# Side-chain swaps in an antibody Fv modelled against dUTP diphosphatase

A helix-borne tyrosine amid many acidic residues marked the site examined on dUTP diphosphatase from Priestia megaterium. All structures were computed, and every outcome reflects a predicted interface rather than a measured affinity.

Target sequence: MNFTELFTAQKKYEESISYKGEDRFKKKILALLVEVGESANERPSLFKFWSKSHKGSAQKTAEKYAEAYQQPVIPVDEDLFLEELVDIFSFILSQGLEIGIDGKDIAPPIIDQIFDDSVDLYLLFAQRVLNLYTSWKMEKLEKLNANVYSVGTPSTEEAFNQLLGTFFALALVLEYELSDIETAYYKKNAINVKRQDQGY

Starting Fv: VH: QVQLQQSGPGLVKPSGTLSLTCAVSGASDIRYHSWSWVRQSPGRGLEWIGGINGSGSTYYSPSLKSRVTMSVDQPKNQFSLHLTSVTAADTAVYYCARGMSALNYWGQGTLVTVSS VL: DIQLTQSPSSLSVSVGDRVTITCRASQAIIRLLAWYQQKPGKAPKLLLYAASSLYSGVPSRFSGSGSGTDFTLTISSLQPEDFATYYCQHYYDDPFFGGGTKVEIK

In silico complex, binder last:
Amino acid sequence: MNFTELFTAQKKYEESISYKGEDRFKKKILALLVEVGESANERPSLFKFWSKSHKGSAQKTAEKYAEAYQQPVIPVDEDLFLEELVDIFSFILSQGLEIGIDGKDIAPPIIDQIFDDSVDLYLLFAQRVLNLYTSWKMEKLEKLNANVYSVGTPSTEEAFNQLLGTFFALALVLEYELSDIETAYYKKNAINVKRQDQGY
Amino acid sequence: QVQLQQSGPGLVKPSGTLSLTCAVSGASDIRYHSWSWVRQSPGRGLEWIGGINGSGSTYYSPSLKSRVTMSVDQPKNQFSLHLTSVTAADTAVYYCARGMSALNYWGQGTLVTVSS
Amino acid sequence: DIQLTQSPSSLSVSVGDRVTITCRASQAIIRLLAWYQQKPGKAPKLLLYAASSLYSGVPSRFSGSGSGTDFTLTISSLQPEDFATYYCQHYYDDPFFGGGTKVEIK
């Protein structure tokens, strides 16, 4: 995986977005948590023990439309879980840019020993999203007041590296290689840049 | 580790149907990925024939679209290629592969000869 | 179809040489390009994807560069096991392969 090129591509896409608000970092944190939940909804068999259906949200919507309009079901034709993983990955890269990471200085993420339970990894990932916010906020407070510091809290860069490593662990447990994610990222990033250039 | 094992006849009569199957091991559910068929001949090199995703949606090369069908047998973790109305020009080594972008796992290849 | 033109079609080289193979797309494909190695009687093996990303288990002497229409595969110091045919393949839309470059012993 080539992080220098990934951050370069994400930065180019971010330059086409006009939002410049001061609360951008925390809004992206919330968006990332939303994407984590959306990915789980495309694999409901992971956690929906009360449901007989193992169909993802997009397939359920297509079936509801067909029933409502008495039309054939139009199958959902993409790997929608991979698309959700790419959305998560895009927001991770975006948060890296917010903290000044450009891929040249990033330590390789440590993919810790993988839990064998994907639900545990989802929960750890959500925790590491919040840890990134906490570390970032504490470092902002330390810059504003030299007497403010945090003991035992990871640096923002360490928290980002842990978040990225947990994301890759989750993808691997769900049988996606890093190459799958990077390949799909560039394909989706190309589409997103075209839409911004066309005024979407 | 994902492994792809091909099966199917290596000899097909002209105007007949070429039928190949690819068994996937090391993946829990074939529906979570996309799968392709690729062929190789001395005159054409490597040629993508088509692909199928886990939902059953198929994508076929425009030059072969009228003669190609693909299917998934999810319980067996297998996917299949059918190419109809074959001619000598369809003589090639046929490969199954994982993906419809970069193809990271490949079957062993099956030489299919179209001959009377 | 977006055509891929590889050059040269063949190379005669020695162990230890730096090898450079080019792939040109008939229109821009951004970075949506893969490289494969194929030895006689065997399936192709993925080397690089996304123009420059090294696939797992591939030696670091292999590298790729380019975006848009012009792409390069480089082998920094050729090893005996690197004598093979090399293919580029784009996935901007349907997968499409280049004509190949045969790398053979001088």

Numbering is sequential along each chain. Binder residues carry the prefix VH or VL, and all others are the target's. Each mutant was made from, and compared with, the best design so far, called the template.

Mutant 1. VH Ser57→Gly altered CDR-H2 of the starting Fv, which could not be reliably placed on the target. The swap made predicted binding stronger and was kept. The glycine formed no lasting contact, so any benefit was probably indirect, perhaps through backbone freedom.

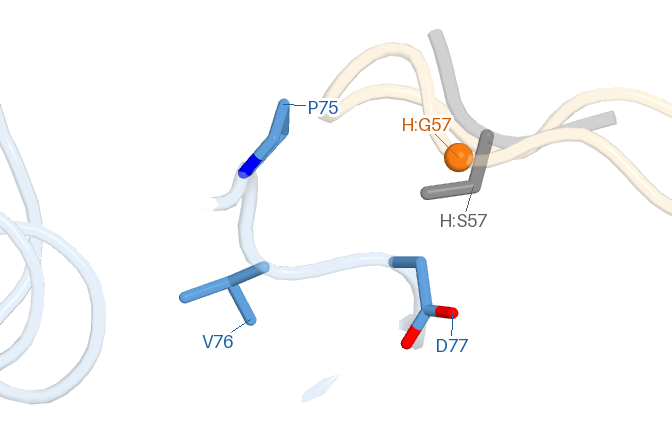
VH Ser57→Gly near Pro75, Val76 and Asp77, with the old side chain gray, the new one orange and target residues blue. Throughout, dashed lines are the polar contacts of just the one model drawn; the description keeps to bonds found in a majority of the models.

Mutant 2. VH Tyr105→Asn replaced a CDR-H3 residue that lay against Glu177 and hydrogen-bonded to it. This binder was expected to bind far less avidly than the template. No dependable pose emerged, and asparagine was probably too short to take over the tyrosine's role.

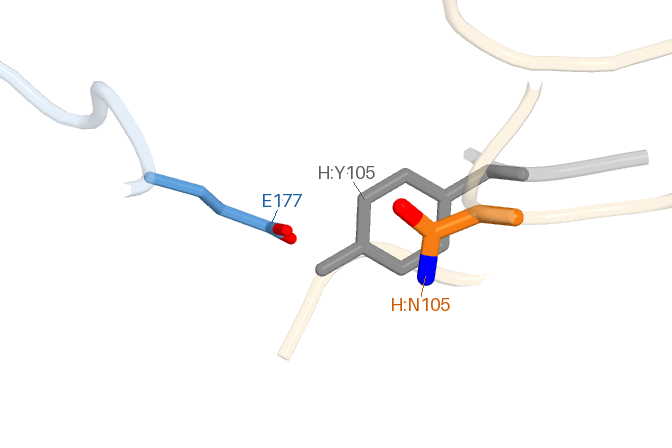
VH Tyr105→Asn beside Glu177.

Mutant 3. VL Tyr91→Pro changed a CDR-L3 residue resting on Thr183. The computed binding verdict was strongly unfavorable. The pose became uncertain, plausibly because proline removed the aromatic surface and constrained the loop.

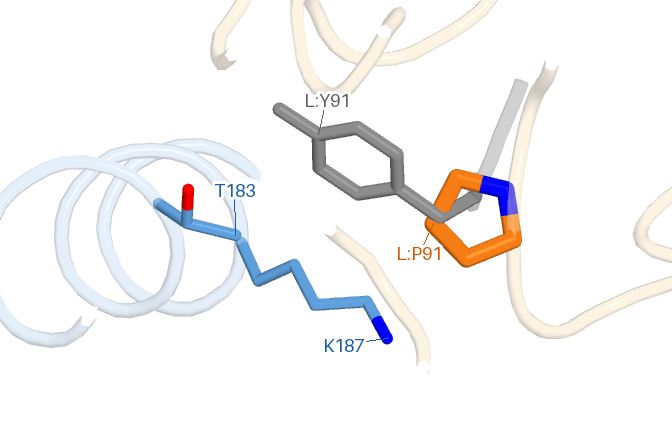
VL Tyr91→Pro, overlaid on the template pose, with Thr183 and Lys187.

Mutant 4. VL Arg31→Val replaced a CDR-L1 side chain that lay along Glu5 and Tyr186 and formed a salt bridge with Glu5. The swap made predicted binding much weaker. Contacts could not be assigned, but valine lacks the charge and reach that this position appeared to need.

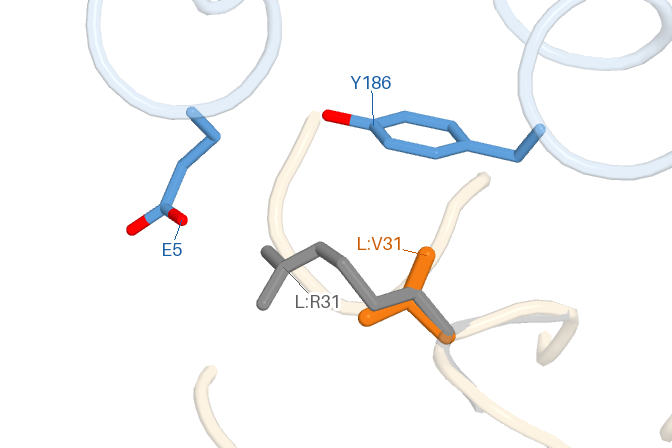
VL Arg31→Val, overlaid on the template pose, with Glu5 and Tyr186.

Mutant 5. VL Arg31→Thr + VL Tyr49→Phe altered the same partner of Glu5, along with a framework tyrosine that touched Ser179 and Glu182 and hydrogen-bonded to the latter. The binder was expected to bind far less avidly than the template. It had no reliable pose. Loss of the charge, the hydroxyl or both could have been responsible.

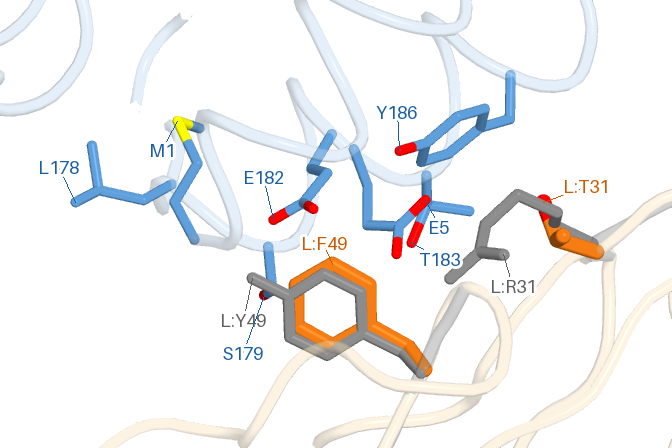
VL Arg31→Thr + VL Tyr49→Phe, overlaid on the template pose, near Glu5, Ser179, Glu182 and Tyr186.

Mutant 6. VL Ile30→Leu + VL Tyr91→Phe changed residues touching Ala190 and Thr183, respectively. The predicted binding verdict was favorable, and both swaps entered the template. The leucine still met Ala190, while the phenylalanine contacted Lys187 as well as Thr183. VL Tyr49 gained contact with Thr183, and VH Ser101 lost a hydrogen bond to Lys187. Closer packing against this helix may have outweighed that loss, although this mutant alone could not apportion the credit.

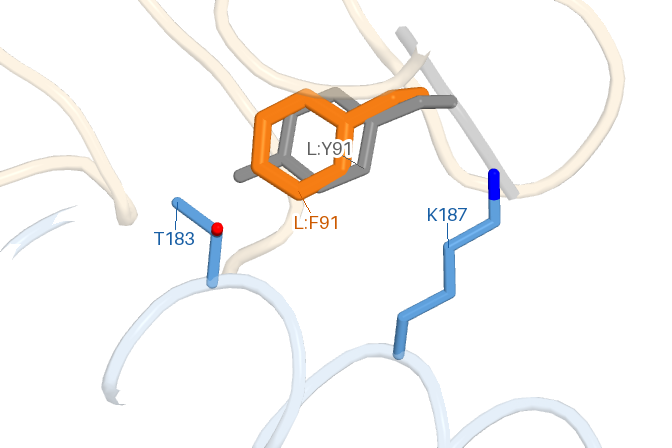
VL Tyr91→Phe beside Thr183 and Lys187.

Mutant 7. VH Ser28→Ala + VL Tyr92→Phe replaced a CDR-H1 serine, hydrogen-bonded to Glu175 through side chain and backbone, and a CDR-L3 tyrosine without persistent contacts. Together they made modelled binding much weaker. The Fv could not be placed with confidence. Losing the serine hydroxyl was a plausible cause, but neither swap was tested alone.

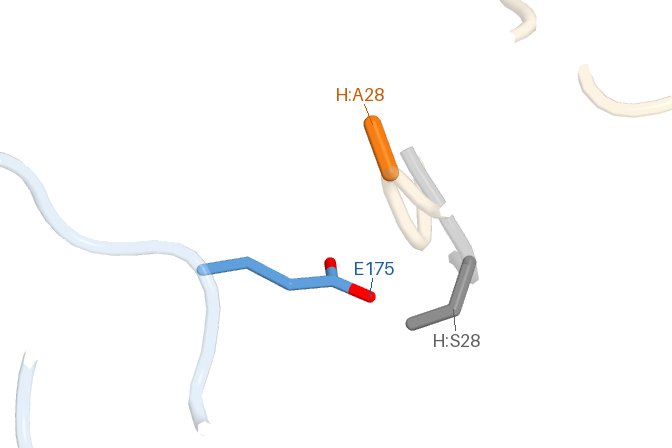
VH Ser28→Ala beside Glu175.

Mutant 8. VL Phe91→Tyr restored the hydroxyl to the ring contacting Thr183 and Lys187. This binder was expected to bind less avidly than the template. The ring kept only Thr183, VL Tyr49 lost Thr183, and VH Ser101 regained its bond to Lys187. Because VL Leu30 remained, the reversal isolated a benefit of phenylalanine, whose less polar ring probably sat better against the lysine's hydrocarbon stem.

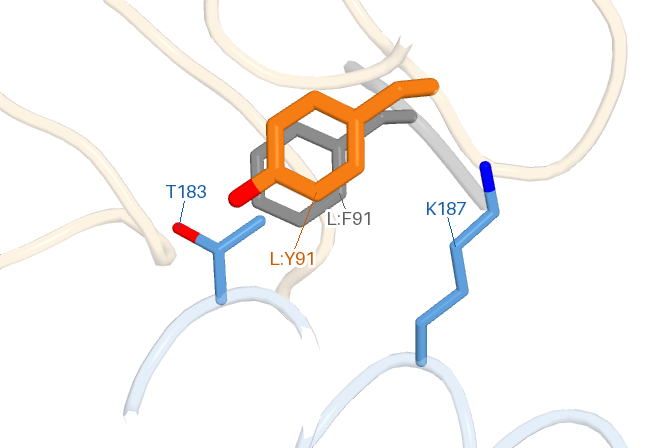
VL Phe91→Tyr beside Thr183 and Lys187.

Mutant 9. VH Gly57→Leu + VH Ser101→Phe enlarged a glycine that grazed Val76 and Asp77 and a serine that grazed Thr183 and Lys187. The computed binding verdict was strongly unfavorable. No trustworthy pose remained, suggesting that at least one position lacked room for a bulky side chain.

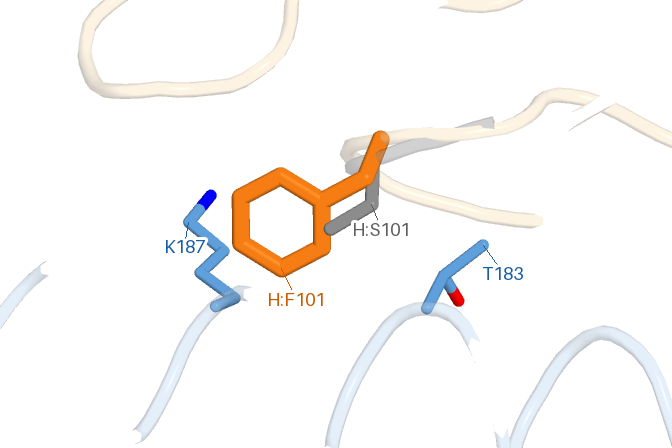
VH Ser101→Phe, overlaid on the template pose, with Thr183 and Lys187.

Mutant 10. VH Asn104→Val + VL Tyr92→Arg replaced a CDR-H3 amide hydrogen-bonded to Glu177 and a tyrosine with no steady partner. The pair made predicted binding much weaker. The pose was unresolved. Valine's side chain cannot hydrogen-bond to a carboxylate, which may have mattered, though the arginine could also have contributed.

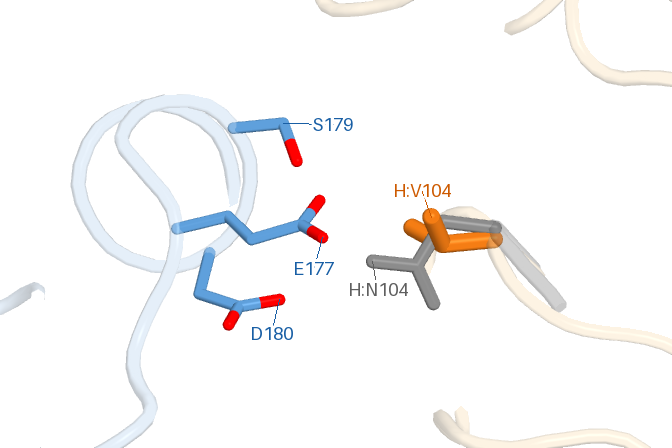
VH Asn104→Val, overlaid on the template pose, with Glu177, Ser179 and Asp180.

Mutant 11. VH Tyr32→Arg + VH Tyr105→Trp changed two tyrosines. The first leaned on Arg43 and bonded through its backbone to Tyr176, while the second held Glu177. The binder was expected to bind far less avidly than the template. With no reliable pose, repulsion from Arg43 and a poor fit of tryptophan at Glu177 both remained possible causes.

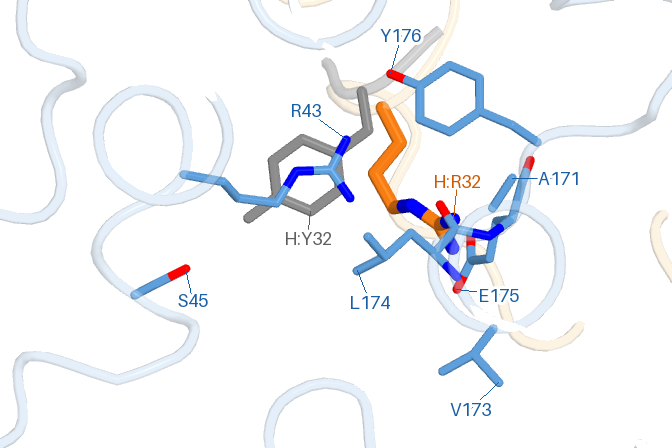
VH Tyr32→Arg, overlaid on the template pose, near Arg43, Ser45, Glu175 and Tyr176.

Mutant 12. VL Tyr49→Leu removed a ring that covered Ser179, Glu182 and Thr183, together with its hydrogen bond to Glu182. The predicted binding verdict was strongly unfavorable. Placement became doubtful, probably because leucine offered neither a flat face nor a hydroxyl.

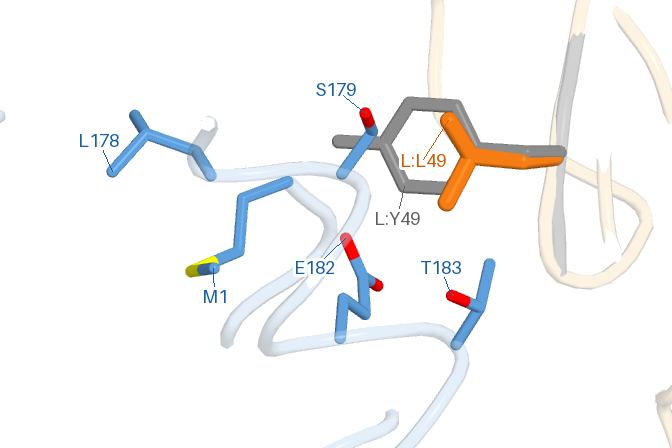
VL Tyr49→Leu, overlaid on the template pose, near Ser179, Glu182 and Thr183.

Mutant 13. VL Asp93→Ser neutralized a CDR-L3 residue that only brushed Lys187. The swap made computed binding much weaker. No clear pose survived, which so faint a contact did not explain. Longer-range attraction or loop shape may have been involved.

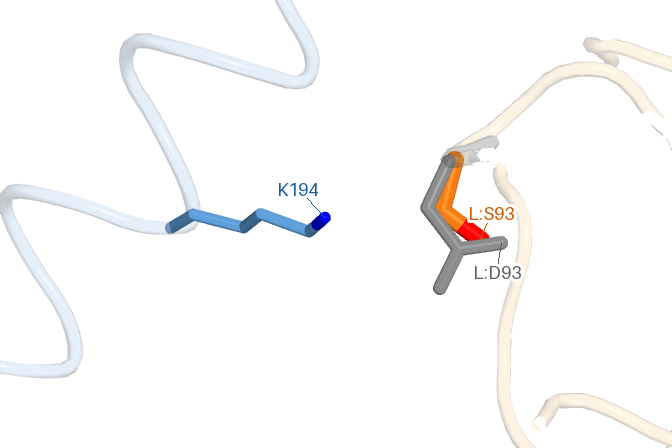
VL Asp93→Ser, overlaid on the template pose, with Lys194.

Mutant 14. VL Tyr49→Lys put a positive charge where the ring had met Ser179, Glu182 and Thr183. This binder was expected to bind far less avidly than the template. Its contacts could not be established. Even beside a glutamate, a flexible cation apparently could not substitute for tyrosine's shape and hydrogen bond.

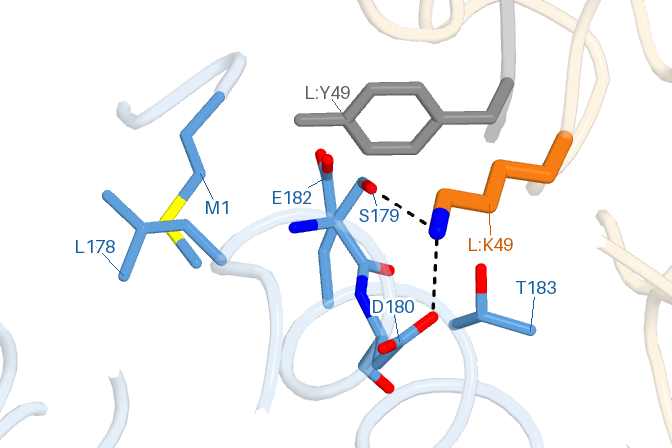
VL Tyr49→Lys near Ser179, Asp180, Glu182 and Thr183.

Mutant 15. VL Tyr92→Asp introduced an acid at a position lacking stable target contacts. The modelled binding verdict was neutral, and the template stayed unchanged. Aspartate likewise found no partner, suggesting that the ring there was dispensable.

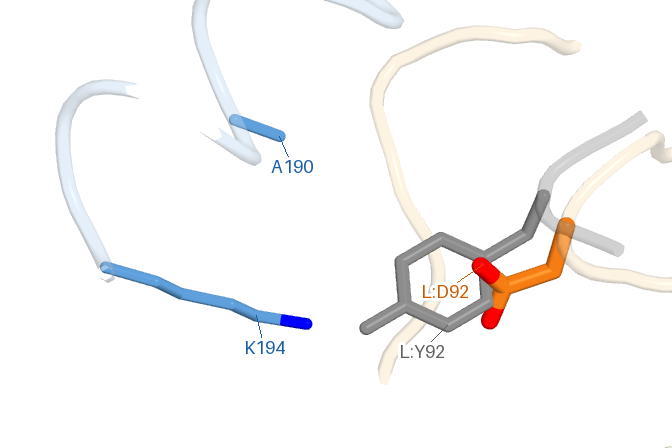
VL Tyr92→Asp with Ala190 and Lys194.

Mutant 16. VH His33→Phe replaced a CDR-H1 histidine that sat against Glu175 and Tyr176 and hydrogen-bonded to the Glu175 backbone. The swap made predicted binding stronger and was carried forward. Phenylalanine kept the packing without the bond, implying that a larger, nonpolar ring was worth more here than the polar contact.

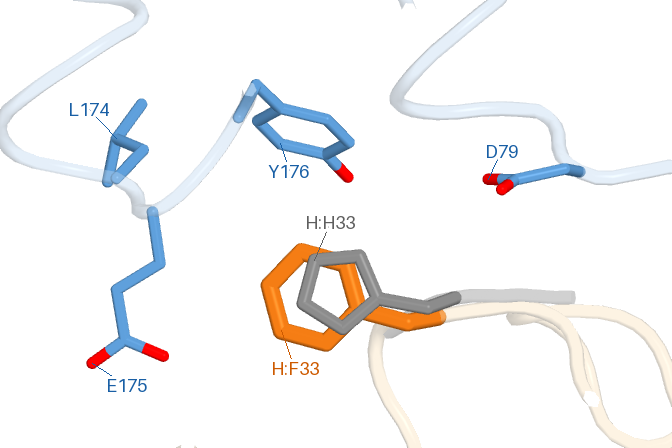
VH His33→Phe near Asp79, Leu174, Glu175 and Tyr176.

Mutant 17. VH Ala27→Asn + VH Ser28→Gly changed an alanine that skimmed Glu175 and the serine hydrogen-bonded to it. The binder was expected to bind less avidly than the template. The asparagine remained peripheral, and the glycine kept only the backbone bond. Hydrogen bonds appeared from VH Ser55 to the Val76 backbone, VH Arg98 to the Glu175 backbone and VH Asn104 to Asp180, while VH Tyr32 lost its bond to Ser45. The missing serine hydroxyl may again have mattered, but it was not isolated.

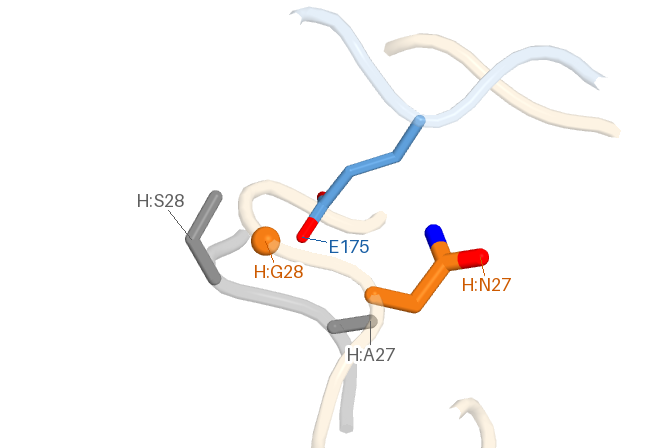
VH Ala27→Asn + VH Ser28→Gly beside Glu175.

The best design was mutant 16, carrying VH His33→Phe + VH Ser57→Gly + VL Ile30→Leu + VL Tyr91→Phe. Its predicted binding was far better than that of the starting Fv, although its interface was modelled with only moderate confidence.

Final Fv: VH: QVQLQQSGPGLVKPSGTLSLTCAVSGASDIRYFSWSWVRQSPGRGLEWIGGINGSGGTYYSPSLKSRVTMSVDQPKNQFSLHLTSVTAADTAVYYCARGMSALNYWGQGTLVTVSS VL: DIQLTQSPSSLSVSVGDRVTITCRASQAILRLLAWYQQKPGKAPKLLLYAASSLYSGVPSRFSGSGSGTDFTLTISSLQPEDFATYYCQHFYDDPFFGGGTKVEIK

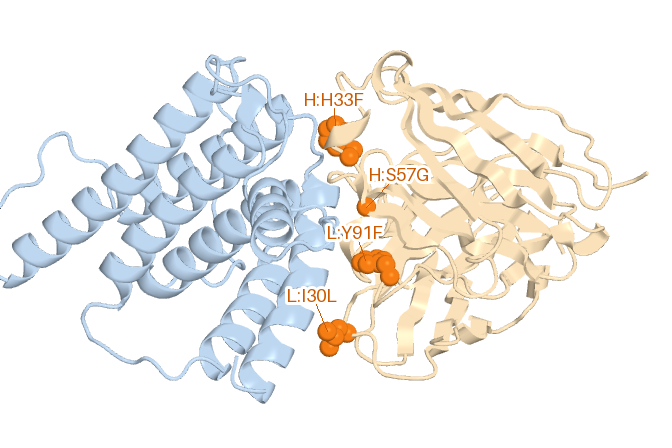
The final complex, with the target pale blue, the binder pale orange and side chains that differ from the start as orange spheres.

Overall, the predictions favored meeting this target's acids with well-placed donors and cations. The clearest cases were VL Arg31 at Glu5 and Tyr186, VH Tyr105 at Glu177, and the framework residue VL Tyr49 at Glu182. Support for VH Ser28 at Glu175, VH Asn104 at Glu177 and VH Tyr32 against Arg43 came only from paired swaps. VH Arg98 at Asp180, VL Tyr55 at Glu177 and the CDR-H2 hydrogen bonds to the backbone around Asp77 were modelled but untested.

For packing, the predictions favored phenylalanine over a more polar ring at VH 33, against Glu175 and Tyr176, and at VL 91, against Thr183. They also favored glycine at VH 57 and aspartate at VL 93 despite scant contact, while VL 92 tolerated aspartate. They disfavored proline at VL 91, combined bulk at VH 57 and VH 101, a short neutral residue at VL 31, and nonaromatic replacements for VH Tyr105 or VL Tyr49.